# Refining a nanobody against a Methanohalophilus DNA polymerase

The target is a DNA-directed DNA polymerase from Methanohalophilus, possibly a single domain of it.

Target sequence: MPVLDNLADDVIKKTIKRGVSFRQVTLIVITSDFKTQTRNHTLQRAVAEKEILRSNLDKLLTTFLEENKLAIRRIGVRVAGLQEVSSQTTLASYF

Starting nanobody, numbered sequentially along the chain: QVQLQESGGGLEQPGGSLRLSCATSGVTFSAFFMGWYRQAPGKQRELVATFSILGRTEYADFVEGRFTISRDNAKNTVYLQMNGLRPEDTAVYYCHADTNSLSSLNGEQYWGQGTQVTVSS

Structure prediction before any mutation:
């Protein structure tokens, strides 16, 4: 699903730039009738990893599709429950 | 720049068939909501058939299995195969696209100029 990969990449890029992790993931859907619906999930702990975000988006979208038969017009992702990534220093690359 | 151009309309007899085409440019085909709407004189524009950015299809109830939406990504073209035409299907048929920007719900709607379908009574 390229659209979810692109949305996850954009969110992760923004969280890295701000130096934050997130604990809540929200899928936002606009259906063919222009109604807005959301599905969310709160994680056990704050994370900043794309793989975890992407996996949760898959689960939320799967649940949405099981519950709703309308075509999806637009899709968005929001993260919340932000925490500063405390003092985790990435090792400098030695080349 | 997004451009949508319909073709394939015309005059047909009841029970006949037409195939509408919508040539697209400037659209990332797999990422967009696309489909067909129609408008009869004095009526509001109404959904006929769509597919979403996830490839899921939706048909209006009045279609009753008579129409099929399809796409050819290599040609950037969306089709509407219309079978079992009825006088009530007489309308201008519009190609429509709705975009989705990265990590936001901002988007733009695009409309073709329309193609006339007329089904004689």
């Amino acid at each position: 699903m390229p659209v979810l990969d692109n949305l996850a990449d954009d969110v992760i890029k923004k969280t890295i730039k701000r130096g934050v992790s997130f604990r809540q993931v929200t899928l936002i859907v606009i259906t063919s009738d222009f109604k807005t619906q959301t599905r969310n999930h709160t994680l056990q702990r704050a994370v900043a990893e794309k793989e975890i975000l992407r996996s949760n988006l898959d689960k939320l979208l799967t649940t949405f599709l099981e519950e709703n038969k309308l075509a999806i017009r637009r899709i968005g992702v929001r993260v919340a429950g932000l925490q500063e990534v405390s003092s985790q220093t990435t090792l400098a690359s030695y080349f | 720049q997004v451009q949508l151009q319909e073709s394939g309309g015309g005059l047909e007899q009841p029970g006949g068939s037409l195939r509408l085409s919508c040539a697209t440019s400037g659209v990332t085909f797999s990422a967009f909501f696309m489909g067909w709407y129609r408008q009869a004189p004095g009526k509001q524009r109404e959904l006929v058939a769509t597919f979403s950015i996830l490839g899921r299809t939706e048909y209006a109830d009045f279609v009753e299995g008579r129409f099929t939406i399809s796409r050819d990504n290599a040609k950037n073209t969306v089709y509407l195969q219309m079978n079992g035409l009825r006088p009530e299907d007489t309308a201008v048929y519009y190609c429509h696209a709705d975009t989705n920007s990265l990590s936001s719900l901002n988007g733009e709607q695009y409309w073709g100029q329309g193609t006339q379908v007329t089904v004689s009574s």

All structures and binding outcomes here are predictions, with no experimental measurements behind them.

## 1. I53V and G107P

Against the starting nanobody, our first reference, the I53V and G107P candidate is predicted to bind more weakly. The binder's Ile53, in CDR2, rests against target Ile72 and Ile75, while its Gly107, in CDR3, only grazes target Arg74. The candidate cannot be placed reliably on the target, so its new contacts are unknown. Valine may shrink a hydrophobic contact, or proline may distort CDR3. Neither mutation is kept.

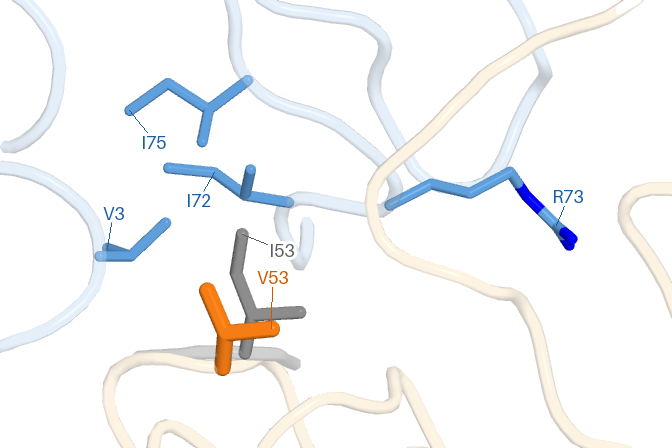
I53V overlaid on the reference pose, with the old side chain gray, the new one orange, and target Val3, Ile72, Arg73 and Ile75 blue. Here and below, any dashes link polar atoms that lie close in one sampled model; the text goes by what most predictions agree on, which may be fewer bonds.

## 2. S103Y

According to the prediction, S103Y makes the binder worse at holding the target. Ser103 in CDR3 lies against Asp10 on a target helix. An aromatic ring may be too bulky there, although no dependable model of the new complex emerges to show it. Serine stays.

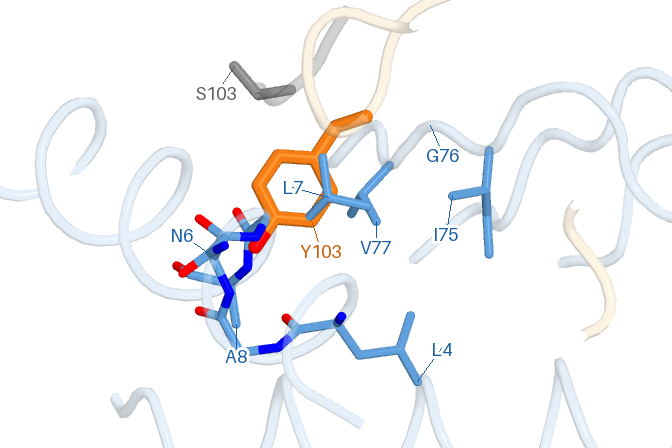
S103Y superimposed on the reference pose, near target Leu4 to Ala8 and Ile75 to Val77.

## 3. L102V

What L102V produces is weaker predicted binding. The binder's Leu102 touches target Asn6 on the same helix. Valine is shorter and branches closer to the backbone, so it may not reach that surface, but its position is too uncertain to tell. The reference is unchanged.

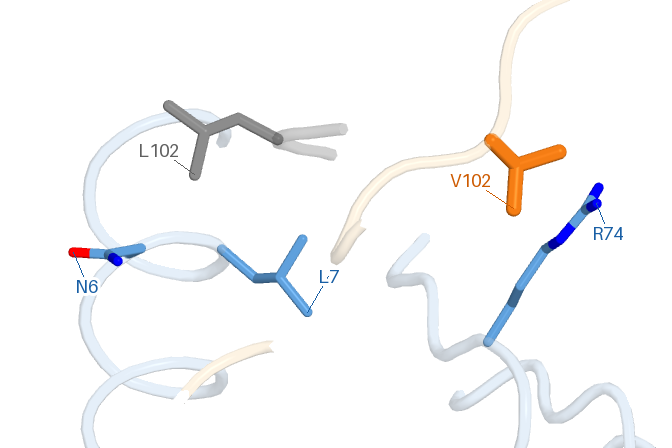
L102V laid onto the reference pose, with target Asn6, Leu7 and Arg74.

## 4. L54F and S103R

Compared with the reference, the L54F and S103R candidate is expected to bind more weakly. Beforehand, binder Leu54 meets target Leu61, and binder Ser103 meets target Asp10. Arginine could in principle pair with that aspartate, but no trustworthy arrangement of the complex supports the idea. Either larger side chain could be responsible, and both are dropped.

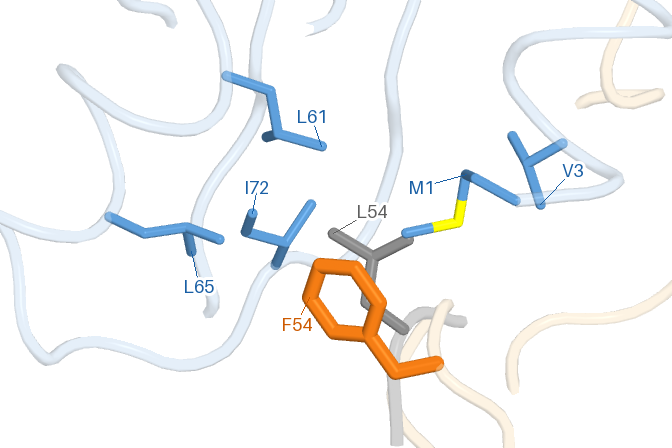
L54F among target Met1, Val3, Leu61, Leu65 and Ile72.

## 5. S52G

In the prediction, S52G makes the binder much better at holding the target. Ser52 in CDR2 sits against the target loop residues Ala71 and Ile72, which glycine hardly reaches. The gains appear nearby: binder Leu54 now meets target Ile75, and binder Arg56 forms hydrogen bonds to the backbone of target Leu65 and Leu70.

Removing a polar hydroxyl beside nonpolar side chains may let CDR2 settle more snugly. A mutation can act through its neighbors, so it pays to look beyond the changed residue. This candidate becomes the reference.

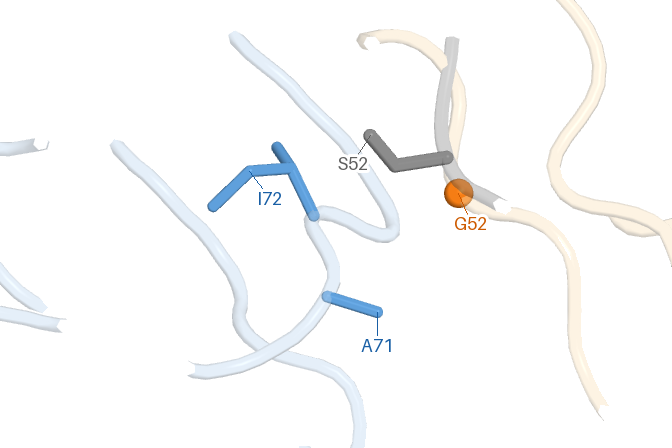
S52G beside target Ala71 and Ile72.

## 6. L102R and Q109E

What L102R and Q109E produce together is essentially unaltered predicted binding. Binder residue 102 trades a hydrophobic contact with target Leu7 for a salt bridge to target Asp10, while also approaching the target's positive Lys13. Attraction, repulsion and lost packing may roughly cancel. Binder residue 109 has no lasting target contact as either glutamine or glutamate. The S52G design remains the reference.

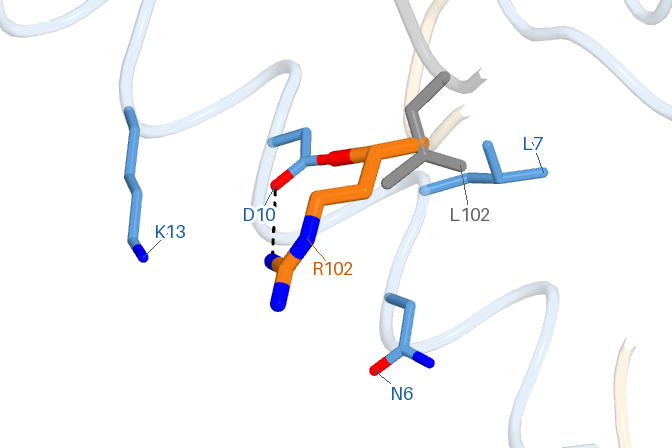
L102R with target Asn6, Leu7, Asp10 and Lys13.

## 7. L54Y and D98Q

Set against the reference, the L54Y and D98Q candidate is computed to bind far more weakly. Binder Leu54 occupies a hydrophobic patch formed by target Met1, Leu61, Leu65, Ile72 and Ile75. In CDR3, Asp98 makes salt bridges to target Arg73 and Arg74.

Tyrosine would bring a hydroxyl to the oily patch, and glutamine removes the charge that complements the arginines. Both are plausible costs, but they come together and the candidate has no reliable bound structure. Neither is carried forward.

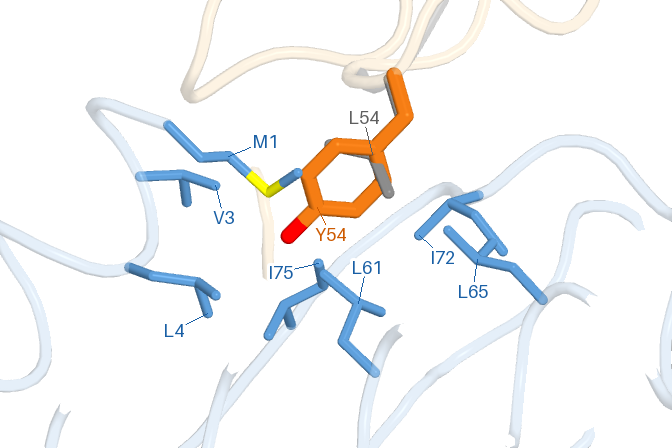
L54Y overlaid on the reference pose, among target residues including Met1, Leu61, Leu65, Ile72 and Ile75.

## 8. N100D

By the prediction, N100D leaves the binder worse at holding the target. Asn100 in CDR3 leans on target Arg74 and hydrogen-bonds to the backbone of target Ile75. Aspartate keeps the first contact but loses the bond. Binder Thr99 also loses its backbone hydrogen bond to target Arg74, and binder Leu105 lets go of target Ile75 and Gly76.

A negative charge beside arginine looks attractive, but aspartate lacks the amide's hydrogen-bond donor, which probably matters more here. Asparagine stays.

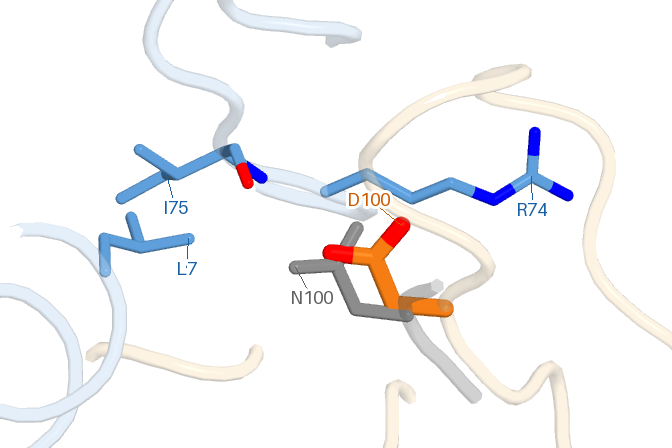
N100D near target Leu7, Arg74 and Ile75.

## 9. N100Q and S103P

What N100Q and S103P yield is tighter predicted binding. Binder Gln100 retains an amide, along with the contact with target Arg74 and the hydrogen bond to the Ile75 backbone. Where binder Ser103 only brushes target Lys14, proline rests on target Asp10. Elsewhere in the binder, Leu102 gains target Val3 and Leu105 gains packing against target Arg74, while Leu54 loses target Ile75 and Thr99 loses its bond to target Arg74.

Proline may steady CDR3 in a useful shape, though neither mutation can take the credit alone. Both join S52G in the new reference.

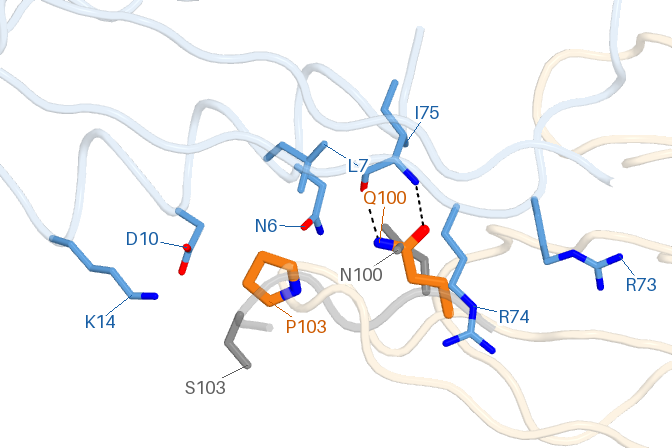
N100Q and S103P with target residues including Asp10, Lys14, Arg74 and Ile75.

## 10. I53E

Relative to this reference, the I53E candidate is predicted to bind far more weakly. Binder Ile53 lies along target Ile72 to Ile75 and shares a main-chain hydrogen bond with Ile72. With glutamate, the binder's placement becomes uncertain. Despite the nearby target arginines, burying a charge against isoleucines is probably too costly. Isoleucine is retained.

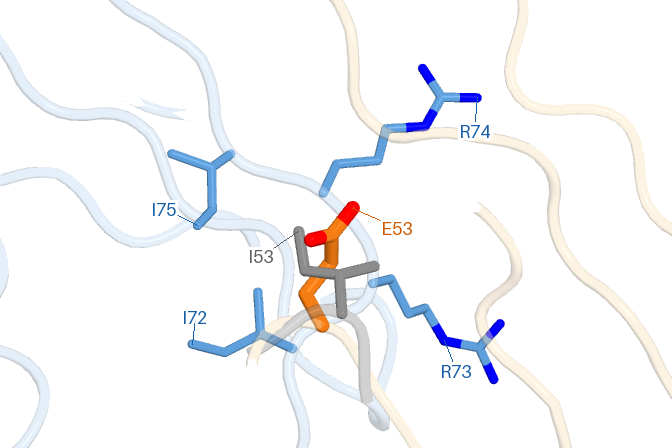
I53E alongside target Ile72, Arg73, Arg74 and Ile75.

## 11. E58D and L105Y

According to the prediction, E58D and L105Y make the binder much worse at holding the target. Glu58 in CDR2 hydrogen-bonds to target Ser32 and the backbone of target Ala71, and touches Leu70 and Ala71. Aspartate, with the same charge but one carbon fewer, scarcely reaches them.

At binder position 105, tyrosine keeps the backbone hydrogen bond to target Arg74 and adds target Ile30, but gives up leucine's packing against Arg74 and Ile75. Lost reach and a poorer fit may both contribute. The reference stands.

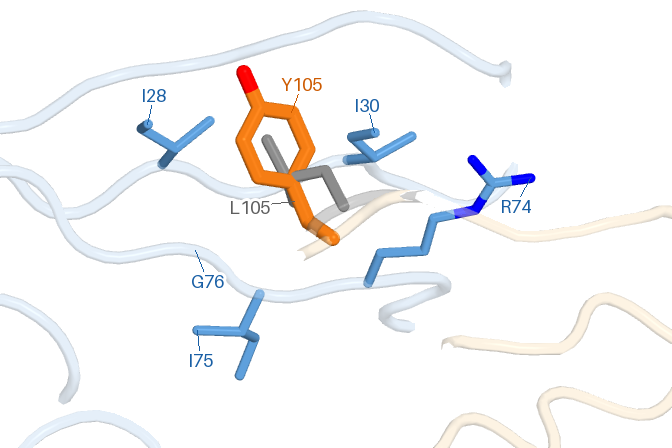
L105Y against target Ile28, Ile30, Arg74, Ile75 and Gly76.

## 12. L54F

What L54F produces on its own is about the same predicted binding. The binder's new ring stays in the hydrophobic patch, gaining target Val3, Leu4 and Ile75 while leaving Leu65. Meanwhile, binder Arg56 stops resting on target Leu65, and binder Glu58 loses its hydrogen bond to target Ala71.

The patch seems to accept a larger nonpolar group, at some cost to its neighbors. This hints that S103R is the liability in candidate 4, although the background differs. The reference keeps leucine.

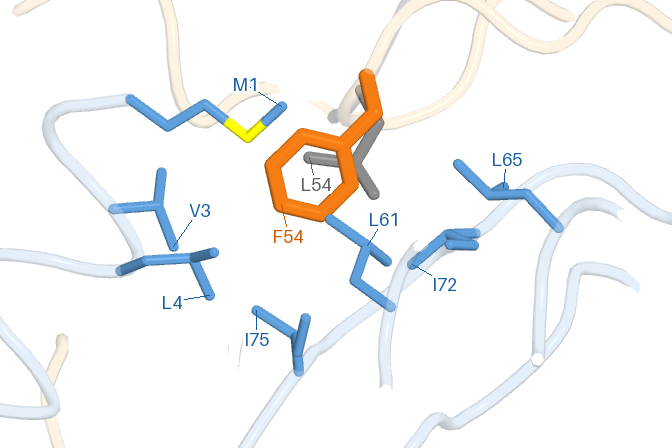
L54F surrounded by target Met1, Val3, Leu4, Leu61, Leu65, Ile72 and Ile75.

## 13. G52H and L105I

Next to the reference, the G52H and L105I candidate is modelled as binding more weakly. Unlike glycine, binder His52 presses against target Ala71 and Ile72 and hydrogen-bonds to the Ile72 backbone. However, binder Ile53 loses its own main-chain bond to that residue and its packing against target Ile72 and Arg73. At binder position 105, isoleucine gains target Ile30 but loses Gly76 and the backbone hydrogen bond to Arg74.

Histidine may displace its neighbor, and isoleucine may shift CDR3. Their effects cannot be separated, and neither is kept.

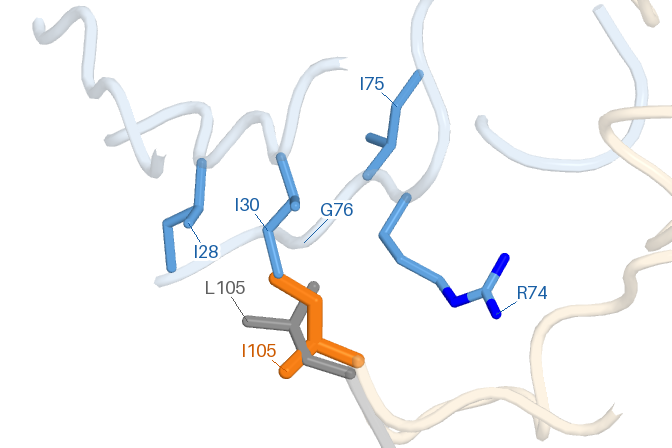
L105I with target Ile28, Ile30, Arg74, Ile75 and Gly76.

## 14. R56S and P103E

In the prediction, R56S and P103E make the binder far worse at holding the target. Binder Arg56 hydrogen-bonds to the backbone of target Leu65, Asn68, Lys69 and Leu70, despite sharing the lysine's charge. Serine loses these bonds, presumably for lack of reach.

Binder residue 103 leaves target Asp10 and only skims Lys14, while binder Leu102 loses target Val3, Asn6 and Leu7. Repulsion between glutamate and aspartate may push CDR3 off the helix. Either loss could explain the result, and both mutations are discarded.

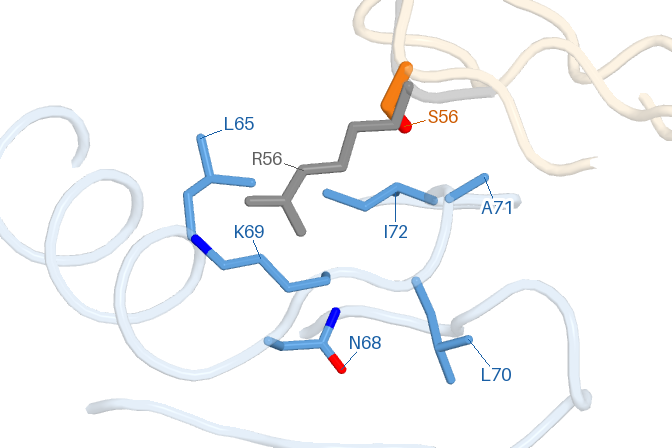
R56S near target Leu65 and Asn68 to Ile72.

## 15. G52P

What G52P brings is tighter predicted binding. Binder Pro52 nestles against target Ala71 and Ile72, which glycine only grazes. The binder's framework Tyr37 gains a hydrogen bond to target Arg73, and its Leu54 exchanges target Ile72 for Val3 and Ile75. Binder Ile53 loses contact with target Arg74, and binder Arg56 loses its bond to target Lys69.

Since rigid proline improves on flexible glycine, flexibility is unlikely to be what this position needs. A compact residue without a polar group better fits the results for serine, glycine, histidine and proline. This candidate becomes the reference.

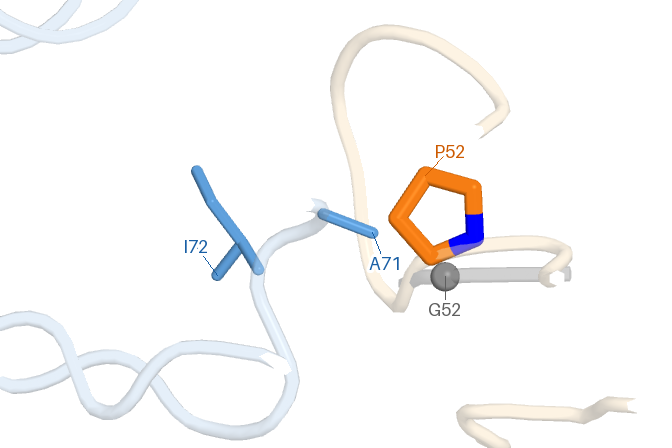
G52P beside target Ala71 and Ile72.

## 16. Q100M

Against the updated reference, the Q100M candidate is expected to bind far more weakly. Binder Gln100 contacts target Arg74 and hydrogen-bonds to the backbone of target Ile75. Methionine is similar in size but cannot donate that bond. No reliable complex shows its contacts, but together with N100D the result suggests that a donor is needed here. Glutamine stays.

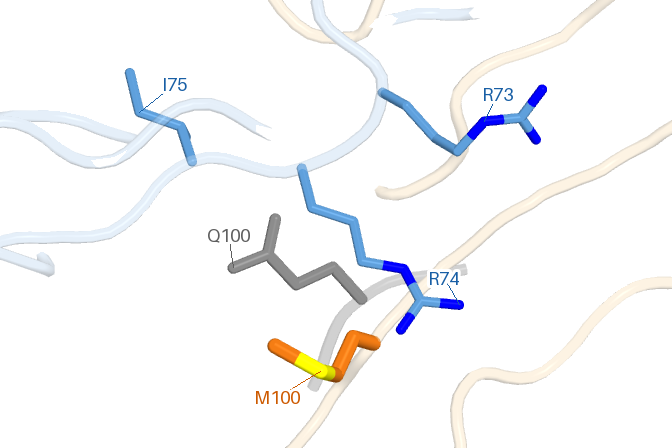
Q100M superimposed on the reference pose, with target Arg73, Arg74 and Ile75.

## The resulting design

The best design is candidate 15, which differs from the starting nanobody by S52P, N100Q and S103P. It is predicted to bind far more tightly than the start, and its interface is modelled with confidence.

Final sequence: QVQLQESGGGLEQPGGSLRLSCATSGVTFSAFFMGWYRQAPGKQRELVATFPILGRTEYADFVEGRFTISRDNAKNTVYLQMNGLRPEDTAVYYCHADTQSLPSLNGEQYWGQGTQVTVSS

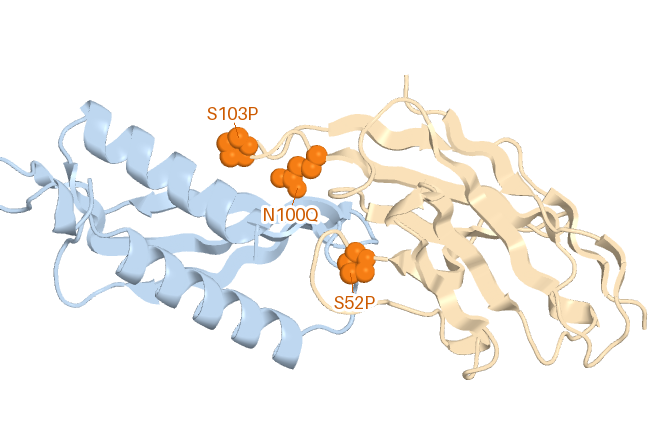
The whole final complex, with the target pale blue, the binder pale orange, and the side chains changed by S52P, N100Q and S103P as orange spheres.

## What this target wants from a binder

The predictions favor a binder that grips the target from Ala71 to Gly76 with both CDR2 and CDR3. In CDR2, they favor a compact nonpolar residue at 52, with proline the best tried, followed by isoleucine at 53 and leucine or phenylalanine at 54. The long side chains of binder Arg56 and Glu58 supply hydrogen bonds to the target backbone.

In CDR3, the favored design pairs Asp98 with target Arg73 and Arg74 and offers an amide at 100 to the backbone of target Ile75. Its Leu102 and Pro103 lie against the target's N-terminal helix, and its Leu105 covers the target strands around Ile28 and Gly76. Binder Phe33, Tyr37 and His96 also contact target Arg73, but their importance is untested.

Single mutations argue against glutamate at binder position 53, losing the donor at 100, valine at 102 and tyrosine at 103. Paired mutations warn, less firmly, against shortening 56 or 58, neutralizing 98, putting tyrosine at 54 or a charge at 103, and replacing Leu105. Overall, the predictions favor close nonpolar fit and preserved hydrogen bonds to the target backbone over added charge.